Interface mutations in a nanobody designed against a Sphingomonas DUF4019 protein

The starting design was a 122-residue nanobody modelled against the strands and an adjoining loop of a DUF4019 domain-containing protein from Sphingomonas. Every structure and outcome here reflects a computed view of the interface, not a laboratory result.

Target sequence: MFSNLIVAVSALVVADPSNVAVEAAAGEWVALVDQQKWADSWSEAGALFRSQITSVQWAAAVQPVRTPLGVVHSRKLQKVTPTKSLPGAPDGDYRIVEFRTAFANKADAFETVILAREASGWAVNGYFVR

Starting nanobody: QVQLQESGGGLVQAGGSLRLSCAASGTNFEIPMAGWYRQAPGKERELVAGIILDVSKNYADSVKGRFTISRDNAKNTVYLQMNSLKPEDTAVYYCAVMASFEDEDNPYEDYWGQGTQVTVSS

The predicted pose of the binder on its target:
């Protein structure tokens, strides 16, 4: 009674579409920052983000962080962490996306993109570099 | 490791003010995100105020216009200025921070203070 039906295991592999969408959203958004499109990066961020900071304030905060770093040589996804609780944020559905990034003027940097779940999809709620 | 030291709580009359401080100590870290939460007896903990870096701030509706969150990066300290206090602000207030480290293995961690009591008498 031992069957070879288990051989179809490849048809049972299920990708996690949440992580794919999260990576795409973070990557597409951070590309705007890479191009120094500060205003676009604000307008493409989530509603919560845009309610907490103006476009002018965002540009003033992010430009002195990113401009000195120079061009991106490489960016590698390091980790995606789901959480419902973030210090300083209301409870919600969040993804903490961490990249290990090489910039022209800082070869070993880490970028964090915070995504919040909104009705329209995953939207940026925060960004910081170290 | 990061250690949090909360201070500034106490007993105050309605209409009064308090300033809470949350000093973070440790080595080679930054605080990209921080906030103040409160929990009254029999209630769930709620966000009071949050800050991302120095600029992105949010507040619970019940405290808007009365409370101000701020930070001093040189001291790794987060503040909550509480003005026009009301008896319903009575709670244990907790500081929470996300610390960001240069260590590749653990690039960030969340830390919570032990809480400080704020009591507002009518």
């Amino acid at each position: 009674m031992f069957s070879n039906l288990i051989v179809a295991v490849s048809a049972l592999v299920v990708a996690d579409p949440s992580n794919v969408a999260v990576e795409a959203a973070a990557g597409e958004w951070v590309a705007l920052v890479d191009q120094q499109k500060w205003a676009d990066s604000w307008s493409e961020a989530g509603a919560l983000f845009r309610s907490q900071i103006t476009s002018v304030q965002w540009a003033a905060a992010v430009q002195p962080v990113r401009t000195p770093l120079g061009v991106v040589h490489s960016r590698k996804l390091q980790k995606v962490t789901p959480t419902k609780s973030l210090p300083g944020a209301p409870d919600g559905d969040y993804r903490i996306v961490e990249f290990r990034t090489a910039f022209a003027n800082k070869a070993d940097a880490f970028e964090t993109v915070i995504l919040a779940r909104e009705a329209s999809g995953w939207a940026v709620n925060g960004y910081f570099v170290r | 490791q990061v250690q949090l030291q909360e201070s500034g709580g106490g007993l105050v009359q309605a209409g009064g003010s308090l300033r809470l401080s949350c000093a973070a100590s440790g080595t080679n870290f930054e605080i990209p995100m921080a906030g103040w939460y409160r929990q009254a007896p029999g209630k769930e903990r709620e966000l009071v105020a949050g800050i991302i870096l120095d600029v992105s701030k949010n507040y619970a509706d019940s405290v808007k216009g009365r409370f101000t969150i701020s930070r001093d990066n040189a001291k790794n300290t987060v503040y909550l200025q509480m003005n026009s206090l009301k008896p319903e602000d009575t709670a244990v207030y907790y500081c929470a921070v996300m610390a960001s480290f240069e260590d590749e293995d653990n690039p960030y961690e969340d830390y919570w203070g032990q809480g400080t009591q704020v009591t507002v008498s009518s």

Numbering is sequential along each chain. Binder Y37 hydrogen-bonded to the backbone of target loop residues L86, G88 and A89, with binder L47 alongside. CDR1 lay on target F128, CDR2 reached target Q52 and I53, and CDR3 extended from target P87 across the strands. Below, mutated residues belong to the binder and their contact partners to the target; the parent is the best design at that point.

Variant 1 combined L53E, F101W and D110G. L53 had rested on target F128 and D110 on P87, while the F101 backbone hydrogen-bonded to R130. Against the parent, binding was predicted to be about unchanged, and the parent was kept. E53 still met F128, but G110 only grazed P87, and binder positions 100 and 101 lost their hydrogen bonds to R130, suggesting that these were dispensable.

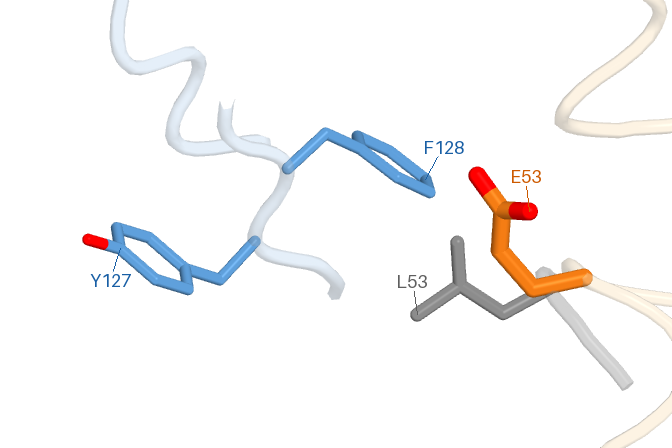
L53E beside target Y127 and F128, with the old side chain gray, the new one orange and target residues blue. Here and below, any dashes link polar atoms that lie close in one sampled model; the text follows the consensus of the predictions, so the two can differ.

Variant 2 carried A96V, S100Y and F101D. A96 had contacted target P87, and the other two had hydrogen-bonded to R130. Our calculations indicated that the set disfavored complex formation. V96 stayed on P87 and Y100 lay against F128 and R130, but D101 found no stable partner and binder E104 left target F110. The added bulk may have displaced CDR3.

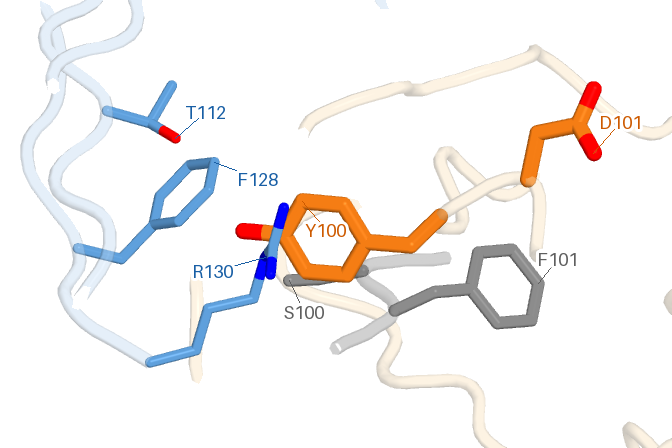
S100Y and F101D with target T112, F128 and R130.

Variant 3 introduced N58Q, V97K and Y108F. N58 had met target Q52, V97 had skimmed P87, and Y108 had covered I96 and E98. The model reported greatly impaired binding. No reliable pose emerged to explain this, although lysine may have been poorly tolerated at the hydrophobic base of CDR3.

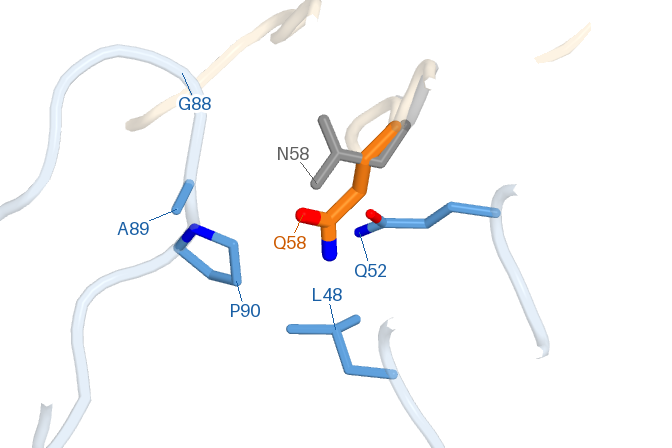
N58Q overlaid on the parent's pose, with target L48, Q52, G88, A89 and P90.

Variant 4 paired A34M, at the fringe of target P87 and G88, with F101Y, where the backbone bonded to R130. It was predicted to associate less readily than the parent. Both positions kept their contacts and binder M33 gained one with target P87, so the contacts did not explain the decline.

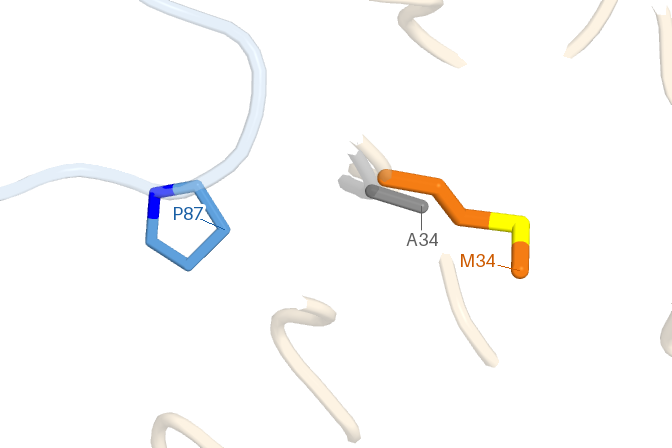
A34M beside target P87.

Variant 5 comprised M33L, M98R, P107T and Y108L. M33 had lain against target L86 and F128, M98 against P87, P107 against E98, and Y108 against I96 and E98. Following these mutations, the target was expected to be bound far worse. The binder could not be placed with confidence; a charge and reshaped side chains may have disrupted a largely nonpolar patch.

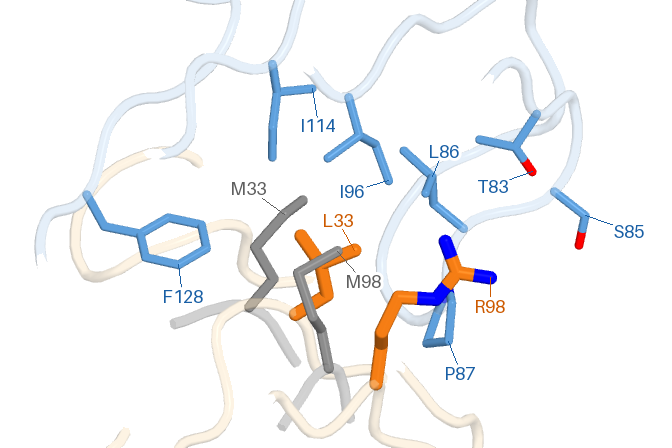
M33L and M98R with target L86, P87, I96, I114 and F128.

Variant 6 made A34P and G35Q, both marginal to target P87 and G88, and V55I, at a contact with I53. Relative to the parent, it was predicted to be a far poorer binder. Its pose was uncertain. Proline lacks the backbone hydrogen needed for strand pairing and glutamine needs more room than glycine, so the nanobody's own structure may have suffered.

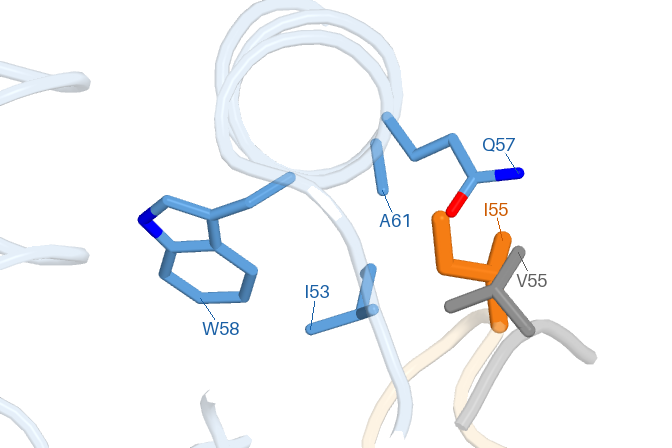
V55I with target I53, Q57, W58 and A61.

Variant 7 joined A34P to S56P and D110T. A34 had bordered the target loop, S56 had hydrogen-bonded to Q52, and D110 had touched P87. The calculations indicated that complex formation was strongly disfavored. No dependable complex resulted, possibly because the prolines strained the binder's backbone.

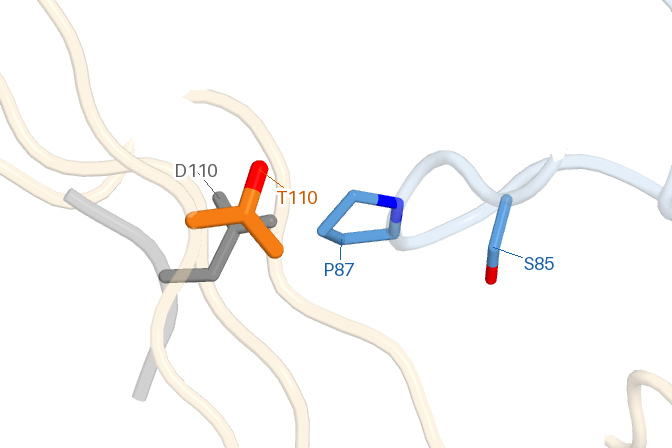
D110T with target S85 and P87.

Variant 8 contained A34F and V97W, both at the edge of target P87, and S100D and F101Y, both at hydrogen bonds to R130. Modelled binding was severely impaired. D100 formed a salt bridge with R130, but the new aromatic rings scarcely reached the target, and binder E104 left target F110. A favorable charge pair apparently could not offset the accompanying bulk.

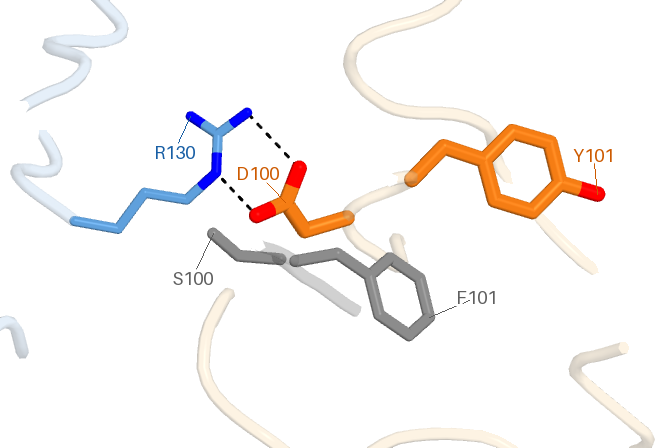
S100D and F101Y beside target R130.

Variant 9 carried G50D, V97T, P107T and D110H. G50 and V97 had brushed target G88 and P87, respectively, while P107 met E98 and D110 met P87. Predicted association was far weaker than the parent's. No settled pose was obtained, although a carboxylate at position 50 could have crowded the target loop.

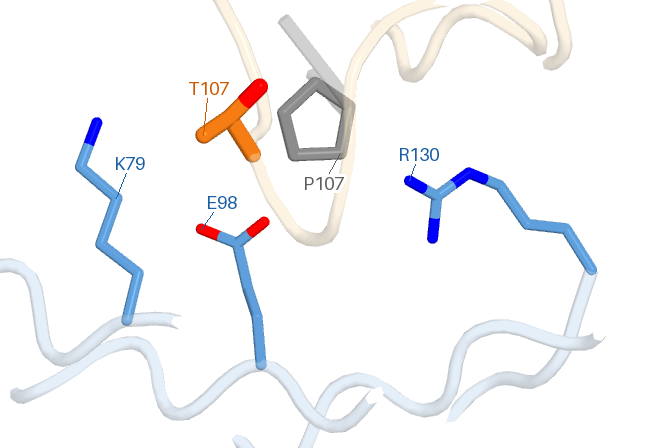
P107T overlaid on the parent's pose, with target K79, E98 and R130.

Variant 10 combined K57R, A96L, P107W and Y108L. K57 had grazed target Q52, A96 had met P87, and P107 and Y108 had shared E98, with Y108 also on I96. After these changes, the target was expected to be bound much worse. The binder shifted, placing W107 on target P82 and K84 and L108 on T81 and T83, while R57 and L96 had no lasting contacts. Binder Y37 lost its hydrogen bonds to the target loop, an anchor that the new contacts seemingly could not replace.

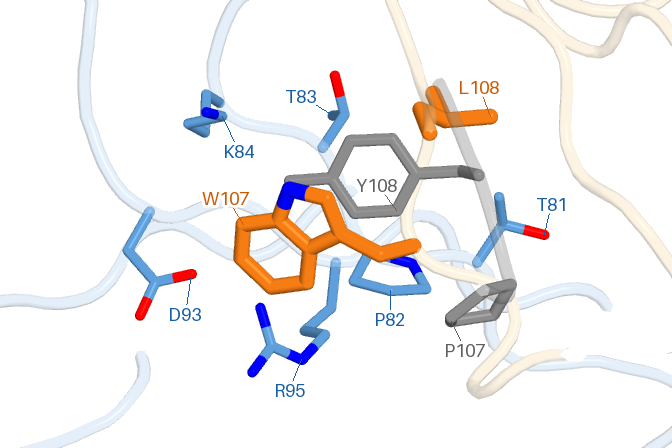
P107W and Y108L with target T81, P82, T83 and K84, the parent overlaid on the new pose.

Variant 11 introduced A34P, I51Y, I52P and Y108I. A34 and I51 had lightly touched the target loop, I52 had skirted Q52 and N125, and Y108 had rested on I96 and E98. Against the parent, the prediction was a much poorer binder. Its placement was unresolved, perhaps reflecting proline distortion of CDR1 and CDR2 or loss of the ring at 108.

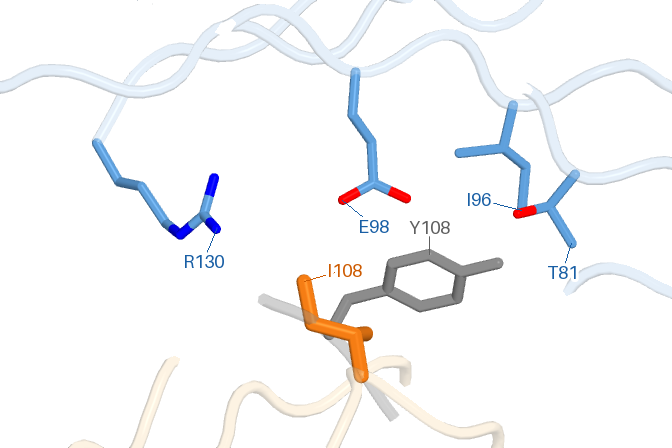
Y108I overlaid on the parent's pose, with target T81, I96, E98 and R130.

Variant 12 comprised M33F, I51P and V55Y. M33 had contacted target L86 and F128, I51 had brushed G88, and V55 had met I53. Our calculations showed complex formation to be heavily disfavored. With no trustworthy pose, oversized rings and a proline-disturbed strand both remained possible causes.

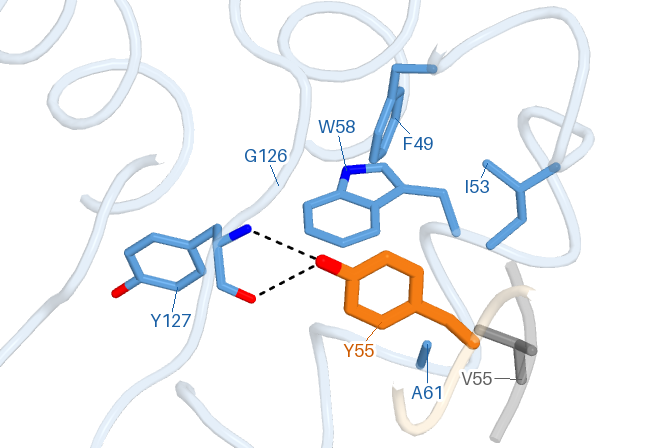
V55Y with target F49, I53, W58, A61 and Y127.

Variant 13 carried L53E, S56G and E104D. L53 had lain on target F128 and S56 had hydrogen-bonded to Q52. E104 had made a salt bridge with target R100, a backbone hydrogen bond to Q78 and a contact with F110, but sat near the like-charged D108. The model reported improved binding, and this variant became the parent. E53 kept F128, whereas G56 only grazed Q52 and D104 only R130. Binder V55 gained target F49 and Q52, and binder N58 gained L48. Glycine may have let CDR2 settle against the target helix, and charge repulsion may have eased, but neither effect was isolated.

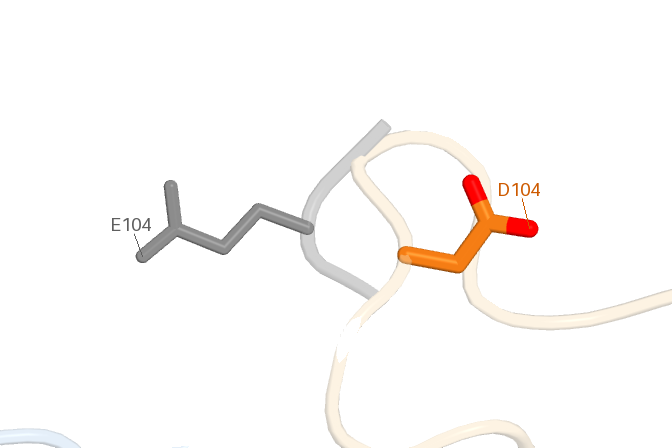
E104D, with the earlier binder overlaid on the new pose and no target residue near enough to draw.

Variant 14 made G35K and I51M, both peripheral to the target loop, and Y108F, where tyrosine now touched and hydrogen-bonded to target T112. It was predicted to associate far less readily than the new parent. No reliable complex was found. Phenylalanine lacks tyrosine's hydroxyl, but lysine in the space of a glycine could equally have been responsible.

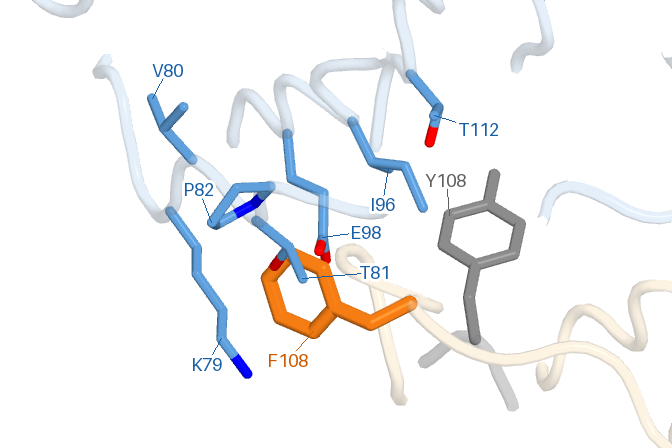
Y108F overlaid on the parent's pose, with target T81, I96, E98 and T112.

Variant 15 combined G35L, V55I and N58I. G35 had bordered target P87 and G88, V55 had met F49 and Q52, and N58 had touched L48 while hydrogen-bonding to Q52 and the G88 backbone. Following these mutations, far worse binding was expected. The pose was indeterminate; isoleucine cannot reproduce asparagine's polar bridge between helix and loop, and leucine may have crowded position 35.

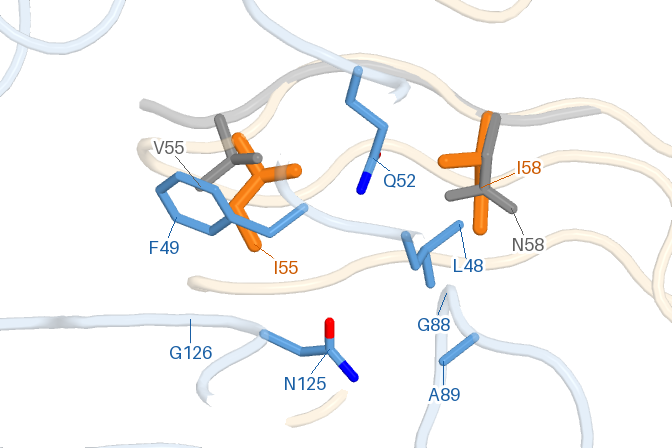
V55I and N58I overlaid on the parent's pose, with target L48, F49, Q52 and G88.

Variant 16 paired D54L with N106G. D54 had made only glancing contact with target I53, W58, A61 and V65, and N106 had hydrogen-bonded to K79. Against the parent, it was predicted to be a better binder, and both mutations were carried forward. L54 nestled against W58, A61 and V65, a nonpolar patch that plausibly suited leucine better than aspartate. The G106 backbone bonded to R130. Binder M33, D105 and Y108 gained target I114, F110 and R130, respectively, although Y108 lost its bond to T112. Rearrangement of CDR3 may therefore also have contributed.

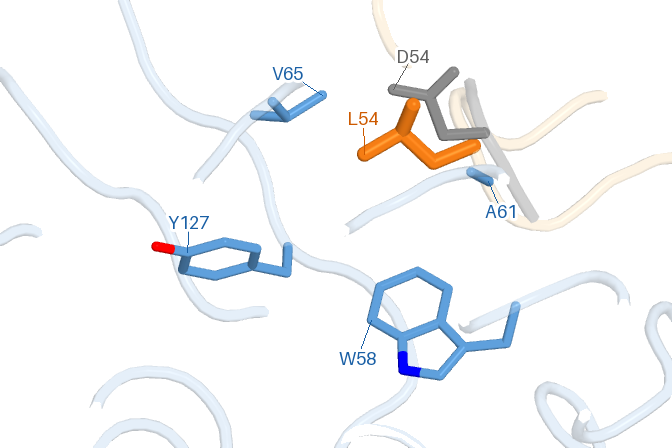
D54L with target W58, A61, V65 and Y127.

Variant 17 introduced P32K, M98L, S100Q and P107R. P32 had rested on target F128 and M98 on I114 and F128, while S100 skimmed R130 and P107 skimmed E98 and R130. The calculations indicated that the set favored complex formation, and it became the parent. K32 retained F128, L98 met P87 and I96, Q100 lay along R130 and hydrogen-bonded to it, and R107 had no persistent partner. Backbone bonding to target R130 passed from binder D104 and G106 to F101; binder Y108 regained I96 and E98, and binder D105 left F110. Leucine's fit and glutamine's reach may together have seated CDR3 better.

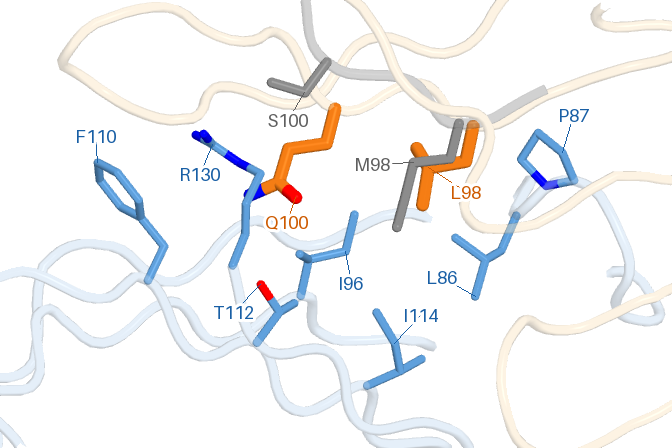
M98L and S100Q with target P87, I96, I114 and R130.

Variant 18 carried A34N, G35L, D103F and Y108T. A34 and G35 had flanked target P87 and G88, D103 had brushed F110 and R130, and Y108 had covered I96, E98 and T112, hydrogen-bonding to the last. Modelled binding was greatly impaired, and the parent was kept. No credible pose remained, possibly because threonine could not span the tyrosine's site or because positions 34 and 35 were overfilled.

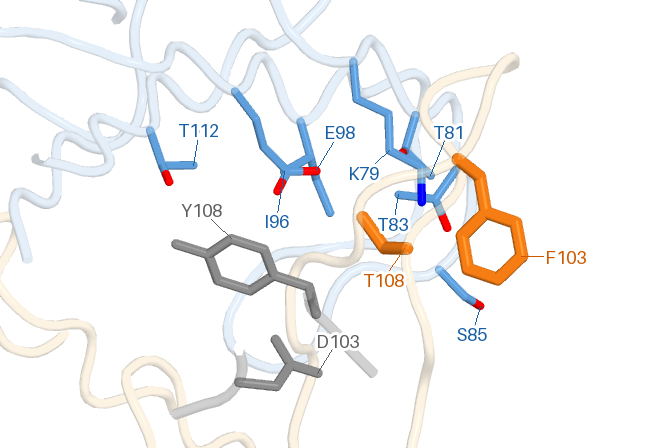
Y108T and D103F overlaid on the parent's pose, with target K79, I96, E98 and T112.

The best design overall was variant 17, predicted to bind far better than the start and modelled with a confident interface. It accumulated P32K, L53E, D54L, S56G, M98L, S100Q, E104D, N106G and P107R.

Final nanobody: QVQLQESGGGLVQAGGSLRLSCAASGTNFEIKMAGWYRQAPGKERELVAGIIELVGKNYADSVKGRFTISRDNAKNTVYLQMNSLKPEDTAVYYCAVLAQFEDDDGRYEDYWGQGTQVTVSS

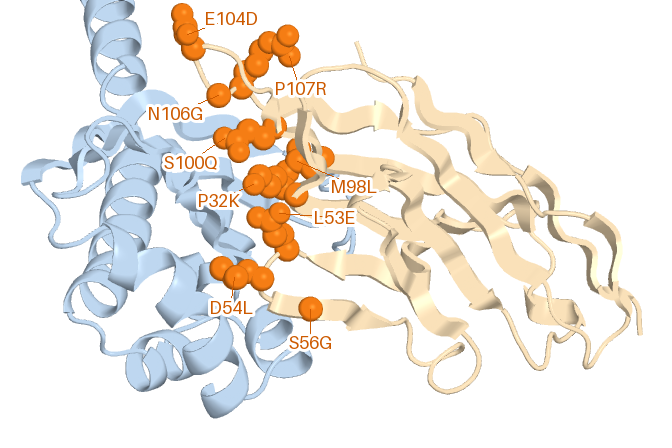
The final complex, with the target pale blue, the binder pale orange and side chains differing from the start as orange spheres.

Taken together, the predictions favored a binder that held the target's L86–P90 loop through hydrogen bonds from Y37 and nonpolar contacts from M33, L47, A96 and L98. Target F128 was covered by binder positions 32, 33, 52 and 53, with long charged side chains tolerated at 32 and 53. Against the target helices, the favored binder residues were leucine at 54, compact valine at 55 and hydrogen-bonding asparagine at 58. On the strands, they were glutamine at 100, reaching target R130, and tyrosine at 108, spanning target I96, E98 and T112.

The predictions disfavored replacing binder A34 or G35 with larger residues, putting proline into CDR1 or CDR2, and substituting I51, V55, N58, V97 or Y108, although these changes always came with others. They favored keeping small residues beside the target loop and preserving its backbone hydrogen bonds, while matching nonpolar patches with moderately sized aliphatic side chains.